Substitutions in a nanobody against the prophage CP4-57 regulatory protein

The target, the Methylomonas prophage CP4-57 regulatory protein or possibly one domain of it: MAKNIIMLLRFAAASEATGRPRTSFYRAIKAGLLPPPIKIGEASAWPSNEIEIINKAFIAGKSELEIKQLVSDLVAARAHAA

The starting nanobody: QVQLQESGGGLVQAGGSLRLSCAASGNISSSSRMGWYRQAPGKEREFVAGINSVGRTTYADSVKGRFTISRDNAKNTVYLQMNSLKPEDTAVYYCAVLDLRLYDDFEIKDYWGQGTQVTVSS

Here is the predicted structure of the unmutated complex.
Amino acid sequence: MAKNIIMLLRFAAASEATGRPRTSFYRAIKAGLLPPPIKIGEASAWPSNEIEIINKAFIAGKSELEIKQLVSDLVAARAHAA
Amino acid sequence: QVQLQESGGGLVQAGGSLRLSCAASGNISSSSRMGWYRQAPGKEREFVAGINSVGRTTYADSVKGRFTISRDNAKNTVYLQMNSLKPEDTAVYYCAVLDLRLYDDFEIKDYWGQGTQVTVSS
Repeated sequence: MAKNIIMLLRFAAASEATGRPRTSFYRAIKAGLLPPPIKIGEASAWPSNEIEIINKAFIAGKSELEIKQLVSDLVAARAHAA
Repeated sequence: QVQLQESGGGLVQAGGSLRLSCAASGNISSSSRMGWYRQAPGKEREFVAGINSVGRTTYADSVKGRFTISRDNAKNTVYLQMNSLKPEDTAVYYCAVLDLRLYDDFEIKDYWGQGTQVTVSS
């Protein structure tokens, strides 16, 4: 099998993938613990590679400060997506 | 696979300055973050400063205004300029690299140096 495919997750899938119901999900975005969505037309989506990396950071026991730094880095990397 | 080599630690009097360096060997992605942590005797390791691949910096409140982090991407080297040192800054300082692999496999990898002692005498 080839490399992992990046999926653009709508809210329901992203909510499930992070284990955060709606209120917690949007609070996490505001707190910088999840990235803001990208837009596909009018729809919001969250890249699955970013969610997976953030999940791995939580599993590894990273502090909230470290996760906020990670999220900022992931958003910055969007400008150089290749 | 990445190896980190710290340098620049030592003994300095309060109010003095030191400059730490850390060179990374091996391949680091274009999305890496480099930083410094410290651990004083009997305490948990704490974040000091970080800098991402595009130069955005973050500092712990206890060092903001006194410490400056910078990096040279061509040399894969991170620096910590420590000014106005206090006895409370005494610790082993660890270089850390967070490597983000965004497109082939979705991985986050930590690399840590062995640490360099900084001692600030009153």

The site was mostly helical. In the starting model, the nanobody's CDR3 lay across the target's N-terminal loop and the helix running from Asn49 to Ala57, and reached Lys62, Leu70 and Ala81. CDR1, CDR2 and the framework met the helical stretch from Leu65 to Asp73. Both chains are numbered sequentially, without an antibody numbering scheme.

All structures and binding outcomes here were computed, not measured. Each candidate carried one substitution and was compared with the working design, the best one up to that point.

1. T57I changed a CDR2 threonine that had no consistent contact with the target. The candidate was predicted to bind worse and was dropped. It could not be placed reliably on the target, and the contacts offered no explanation.

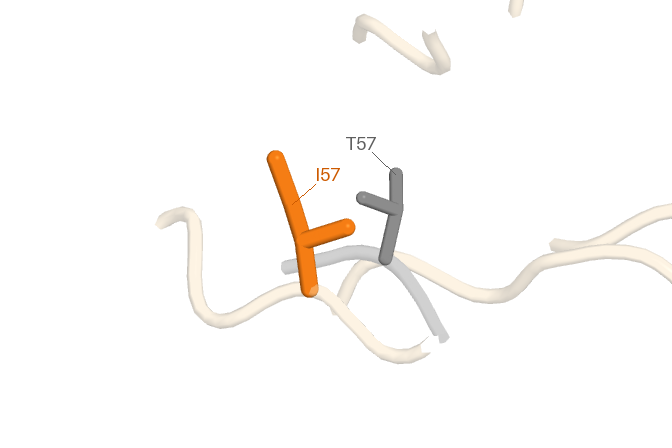
T57I, with the old side chain gray and the new one orange; target residues, blue in these close-ups, are too distant to be drawn. Only one of the repeated predictions is pictured each time, with dashes for its possible hydrogen bonds; the discussion ignores those that don't recur across predictions.

2. In CDR3, D105S replaced an aspartate that only grazed the target's Asn4. This was expected to hurt, and Asp105 stayed. The complex became uncertain, so any role for the aspartate, perhaps in shaping the loop, remained a guess.

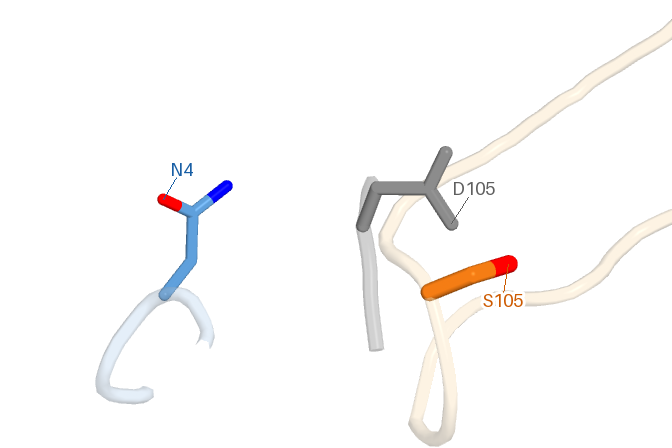
D105S near the target's Asn4, with the variant laid onto the earlier design's pose.

3. Arg56 of CDR2 was in marginal contact with the target's Ser72 and Ala76 when R56Q removed its charge. Predicted binding weakened, and the starting sequence remained the working design. No dependable pose emerged, which the loss of such light contacts did not explain.

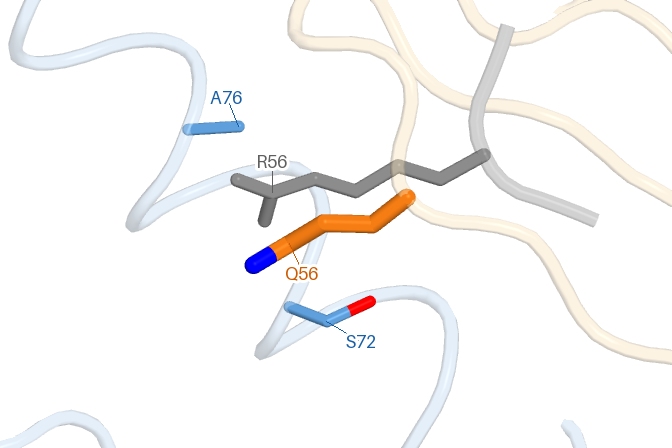
R56Q beside the target's Ser72 and Ala76.

4. Y103V put a small branched side chain in place of a CDR3 tyrosine that packed against the target's Ile6 and Ala81. Predicted binding was essentially unchanged, and the substitution was not kept. Valine made no lasting contact, while the binder's Leu102 picked up the target's Leu74. The ring's packing was apparently dispensable.

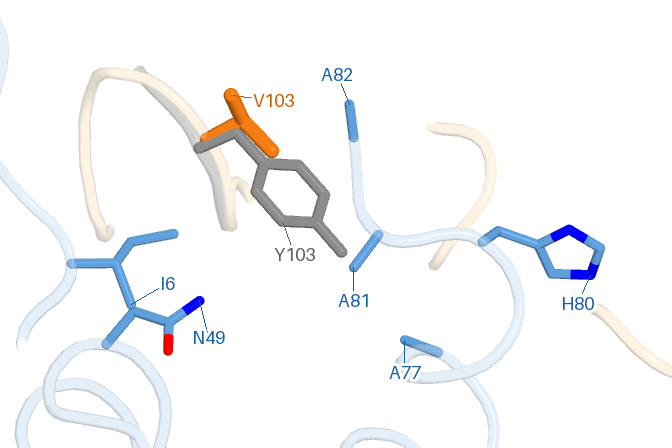
Y103V among target residues including Ile6, His80 and Ala81.

5. Y103N exchanged the same tyrosine, on target Ile6 and Ala81, for a small polar amide. It was expected neither to help nor to hurt, so tyrosine stayed. Asparagine only brushed the target's Lys3 and Ile6. The binder's Asp105 gained a backbone hydrogen bond to Asn4 and its Phe106 reached Ile5, possibly making up for the ring.

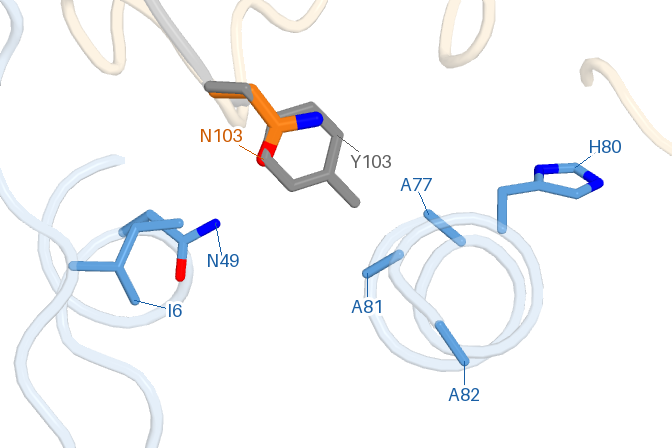
Y103N with the target's Ile6, Asn49 and Ala81 nearby.

6. Y103R brought a long, positive side chain to that spot against Ile6 and Ala81. This candidate was predicted to bind about as well as the working design and was set aside. Arginine packed against the target's Ala81 and hydrogen-bonded to the backbone of His80, and binder Leu102 touched Leu74. With such different residues interchangeable, position 103 seemed to contribute little.

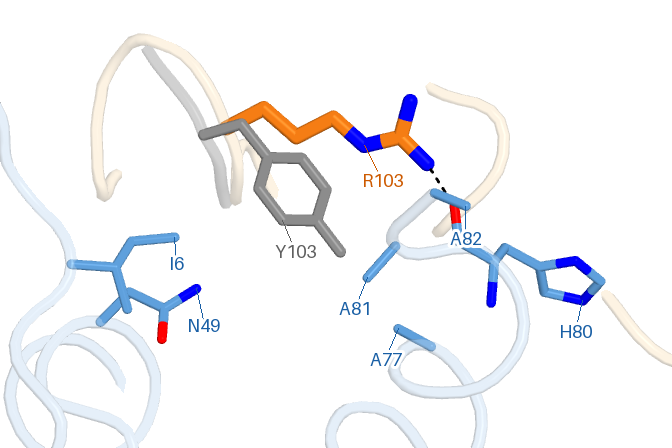
Y103R near the target's Ile6, His80 and Ala81.

7. Asn52 in CDR2 hydrogen-bonded to the target's Asp73, and N52Y replaced it with a bulky aromatic. Binding was predicted to be far weaker, and the candidate was discarded. It had no reliable pose. Tyrosine probably could not fit where the short amide reached the carboxylate.

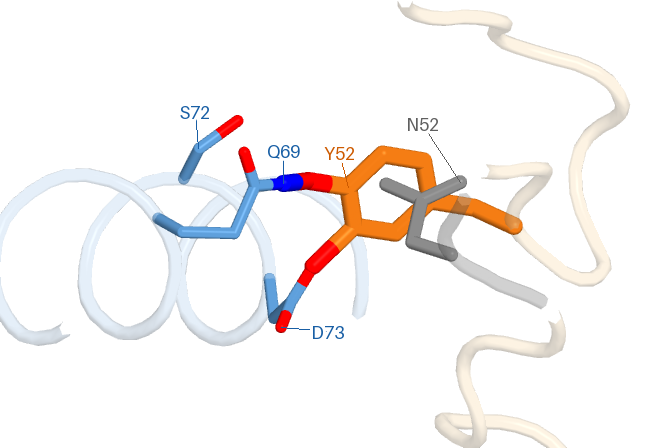
N52Y facing the target's Gln69, Ser72 and Asp73.

8. Next door, S53F enlarged a serine that had no persistent contact with the target. The substitution was predicted to strengthen binding and entered the working design. The ring lay against the target's Asp73, Ala76 and Ala77. Alanines leave a low, nonpolar patch on a helix, and phenylalanine likely covered surface that serine could not reach.

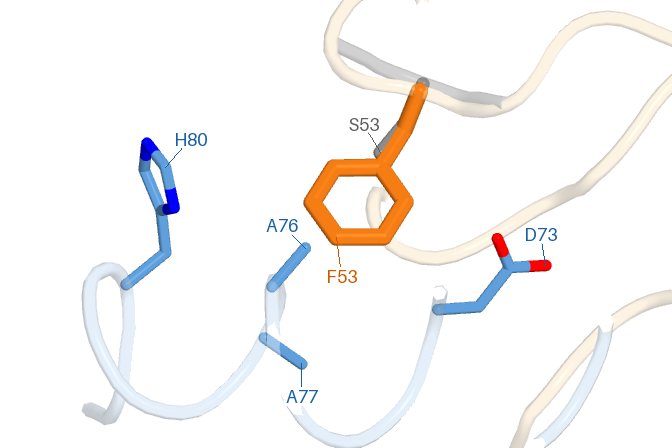
S53F against the target's Asp73, Ala76, Ala77 and His80.

9. F53W enlarged the ring now resting on Asp73, Ala76 and Ala77. The prediction showed no real difference, and Phe53 was retained. Tryptophan kept the target's Asp73 and Ala77 but not Ala76. In CDR3, Asp104 altered its backbone hydrogen bonding with target Asn4, and Ile108 met target Lys56. Either aromatic seemed to cover the patch adequately.

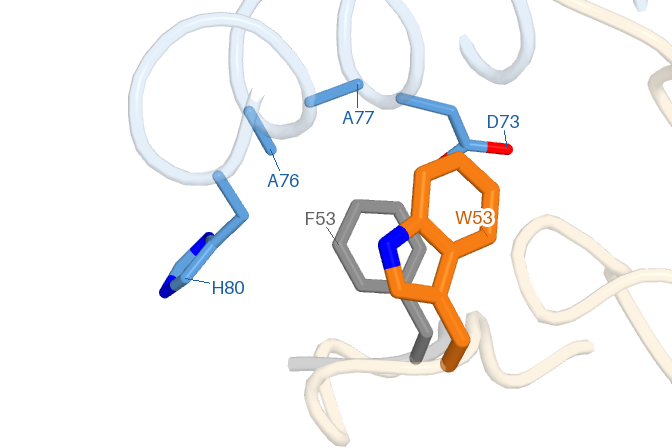
F53W over the target's Asp73, Ala76, Ala77 and His80.

10. Glu107 of CDR3 packed against the target's Lys56 and formed a salt bridge with it; E107M took away the charge. Expected binding held level, and glutamate stayed. Methionine preserved the packing, while binder Asp104 regained a salt bridge to target Lys3 seen in the starting model. The bridge to Lys56 may have been worth little, or its loss may have been offset.

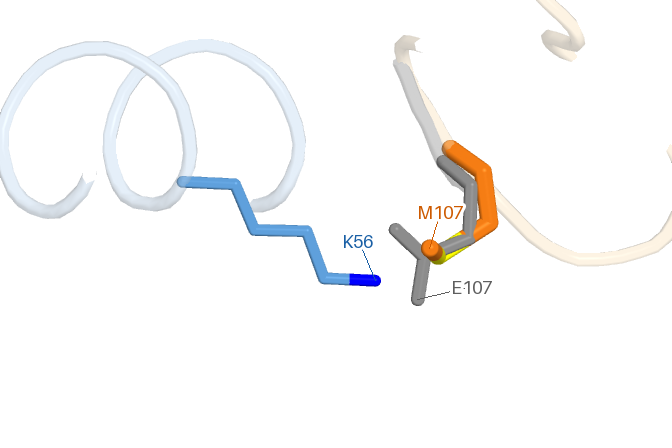
E107M alongside the target's Lys56.

11. R56Q was tried on the design containing Phe53, where Arg56 hydrogen-bonded to the target's Ser72. Here it was expected to help, and it was carried forward. Glutamine only skimmed Ser72, and binder Phe53 lost its packing on Asp73, so the contacts did not account for the gain. The contrast with candidate 3 suggested that the effect depended on the residue at 53.

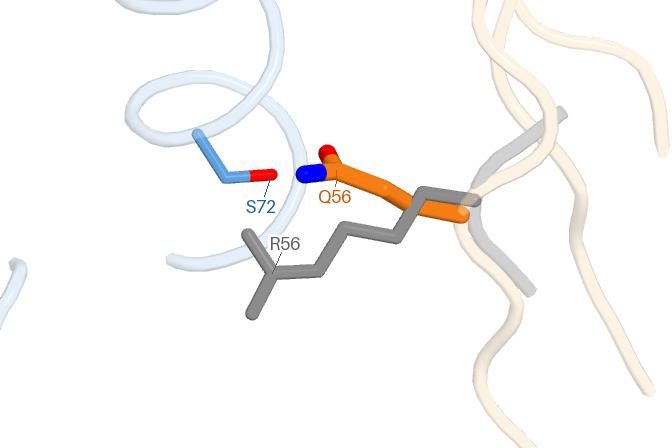
R56Q next to the target's Ser72.

12. Q56E turned that glutamine, in faint contact with Ser72, into an acid. Predicted binding neither rose nor fell appreciably, leaving Gln56 in place. Glutamate formed a hydrogen bond to the target's Ser72. Arginine had made one too, so bonding to this serine did not appear to decide the outcome.

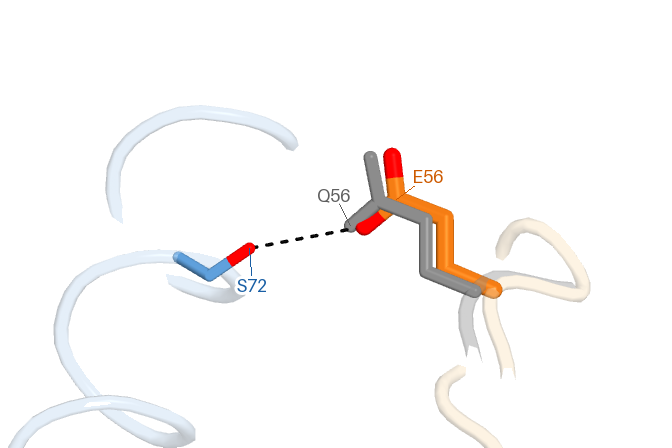
Q56E next to the target's Ser72.

13. N52Y was applied to the current working design, in which Asn52 both hydrogen-bonded to the target's Asp73 and packed against it. The candidate was predicted to bind far worse and was rejected. As before, no trustworthy pose was found. The same result in both backgrounds pointed to a need for a compact polar partner for Asp73.

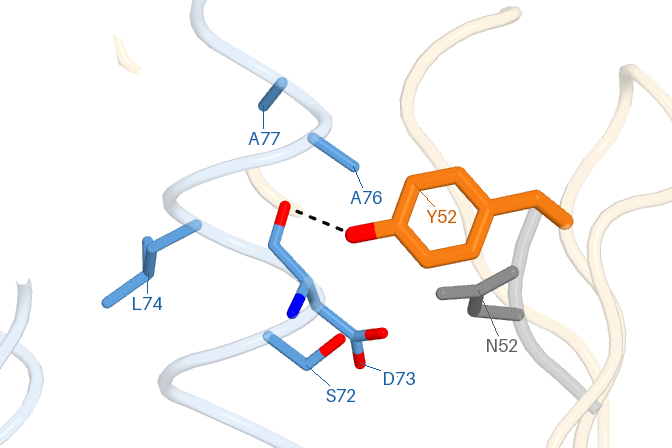
N52Y amid the target's Ser72, Asp73, Leu74, Ala76 and Ala77.

14. Thr58 of CDR2 lightly touched the target's Leu65 and Gln69, and T58I made it larger and nonpolar. This was predicted to weaken binding, so threonine remained. Isoleucine did pack against Gln69, and binder Leu102 gained target Ile53, which left the loss unexplained by contacts. Removing a hydroxyl beside a polar glutamine may have carried a cost.

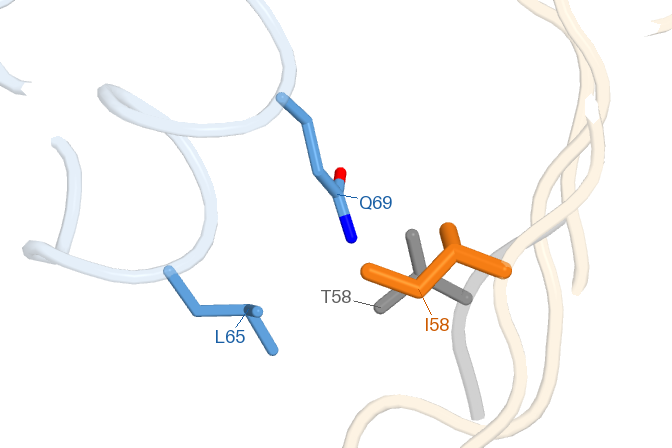
T58I by the target's Leu65 and Gln69.

15. In CDR1, S31V replaced a serine that just reached the target's Ala77. The candidate was predicted to bind better and became the working design. Valine packed against Ala77, its methyl groups probably suiting the alanine better than a hydroxyl had. This added cover to the patch already under binder Phe53.

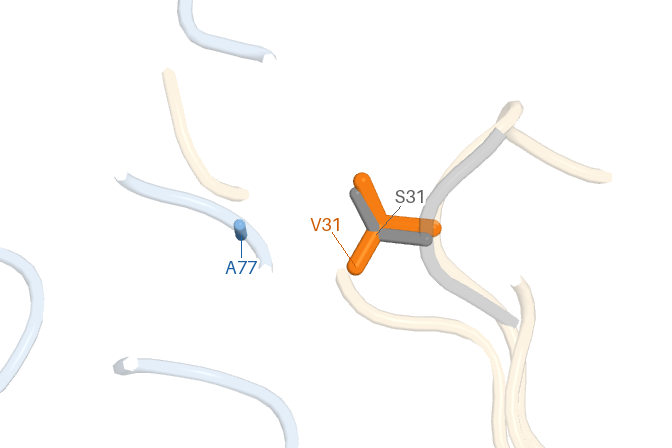
S31V adjacent to the target's Ala77.

16. V54A trimmed a CDR2 valine on the fringe of the target's Ala76 and His80. Expected binding was about the same, and Val54 was kept. Alanine still grazed Ala76. Binder Asp104 lost its main-chain hydrogen bond with Asn4, and Phe106 its packing on Ile53, without evident cost. Position 54 looked peripheral.

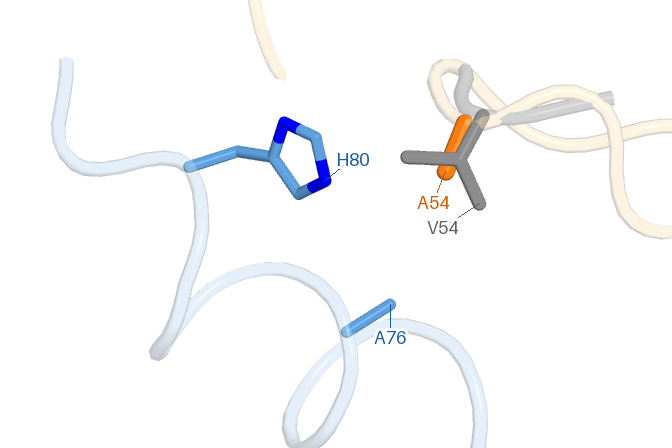
V54A near the target's Ala76 and His80.

17. Leu102 in CDR3 packed against the target's Ile53 and made a backbone hydrogen bond to Asn49; L102F gave it a ring. The substitution was expected to hurt badly and was not adopted. Phenylalanine kept the hydrogen bond but packed against Asn49, Leu74 and Ala77 instead of Ile53. Binder Asp104 lost its salt bridge to Lys3 and its main-chain bond with Asn4, and Phe106 came off Ile53. The ring probably displaced the loop, at a cost that new contacts from Tyr103 to Ala81 and Asp105 to Asn4 did not repay.

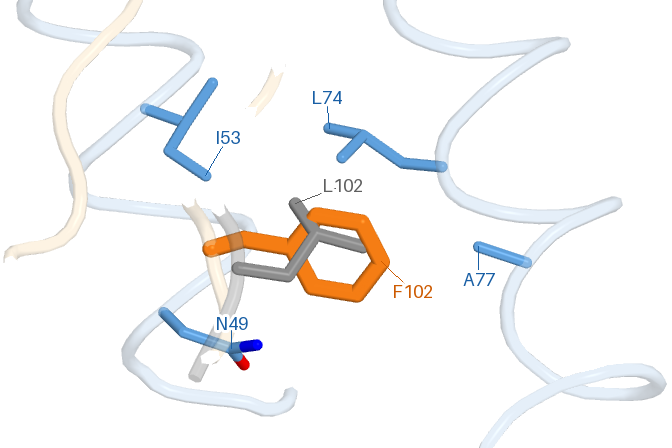
L102F among the target's Asn49, Ile53, Leu74 and Ala77.

18. F53K put a flexible, charged side chain in place of the ring, which by now covered the target's Ala76, Ala77 and His80. Weaker binding was predicted, and Phe53 stayed. Lysine found no stable contact. Binder Asn52 lost its packing on Asp73, and Asp104 its salt bridge to Lys3 and main-chain bond with Asn4. Although binder Thr58 gained Gln69, and Leu100 and Leu102 gained Leu74, leaving the alanine patch without its ring was the likely cost.

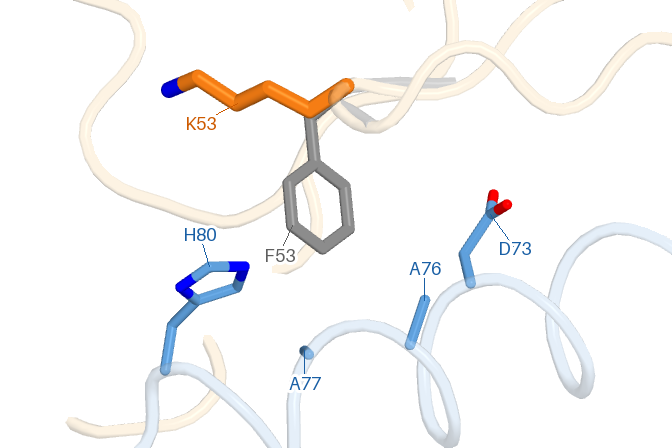
F53K facing the target's Asp73, Ala76, Ala77 and His80.

The best design overall was candidate 15, combining S31V, S53F and R56Q. It was predicted to bind far better than the start, with moderate confidence in the modelled interface.

Its sequence: QVQLQESGGGLVQAGGSLRLSCAASGNISSVSRMGWYRQAPGKEREFVAGINFVGQTTYADSVKGRFTISRDNAKNTVYLQMNSLKPEDTAVYYCAVLDLRLYDDFEIKDYWGQGTQVTVSS

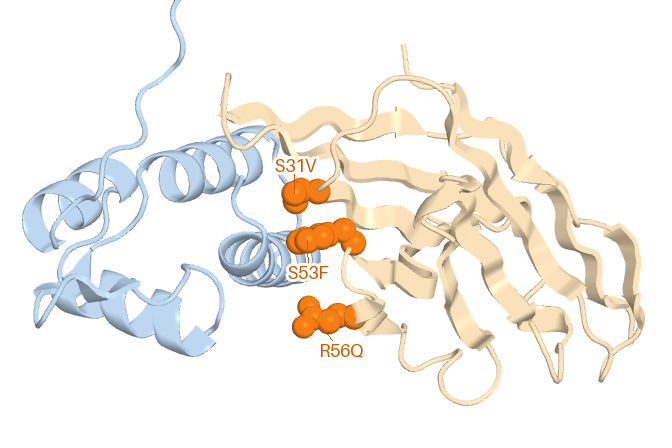
The whole final complex, with the target pale blue, the binder pale orange and side chains that differ from the start as orange spheres.

For this target, the predictions favored nonpolar cover over Ala76 and Ala77: an aromatic at binder position 53, rather than serine or lysine, and valine at 31. They favored compact Asn52 opposite the target's Asp73, and Leu102 against its Ile53. Position 56 did better as glutamine or glutamate than as arginine once Phe53 was present.

Other binder residues carried the modelled interface but were never varied. Phe106 packed between the target's N-terminal loop and the helix bearing Ile53, with Ile108 nearby, while Phe47 covered Leu65 and Gln69, and Leu100 covered Leu70. Tyr37 hydrogen-bonded to Glu66. Arg33, Asp104 and Asp110 paired with the opposite charges of Asp73, Lys3 and Lys62, respectively.

Binder positions 54, 103 and 107 tolerated the substitutions tried. The predictions argued most strongly against tyrosine at 52 and phenylalanine at 102, and also against isoleucine at 57 or 58 and serine at 105. Added bulk was favored where it reached the alanine patch without disturbing the neighboring contacts.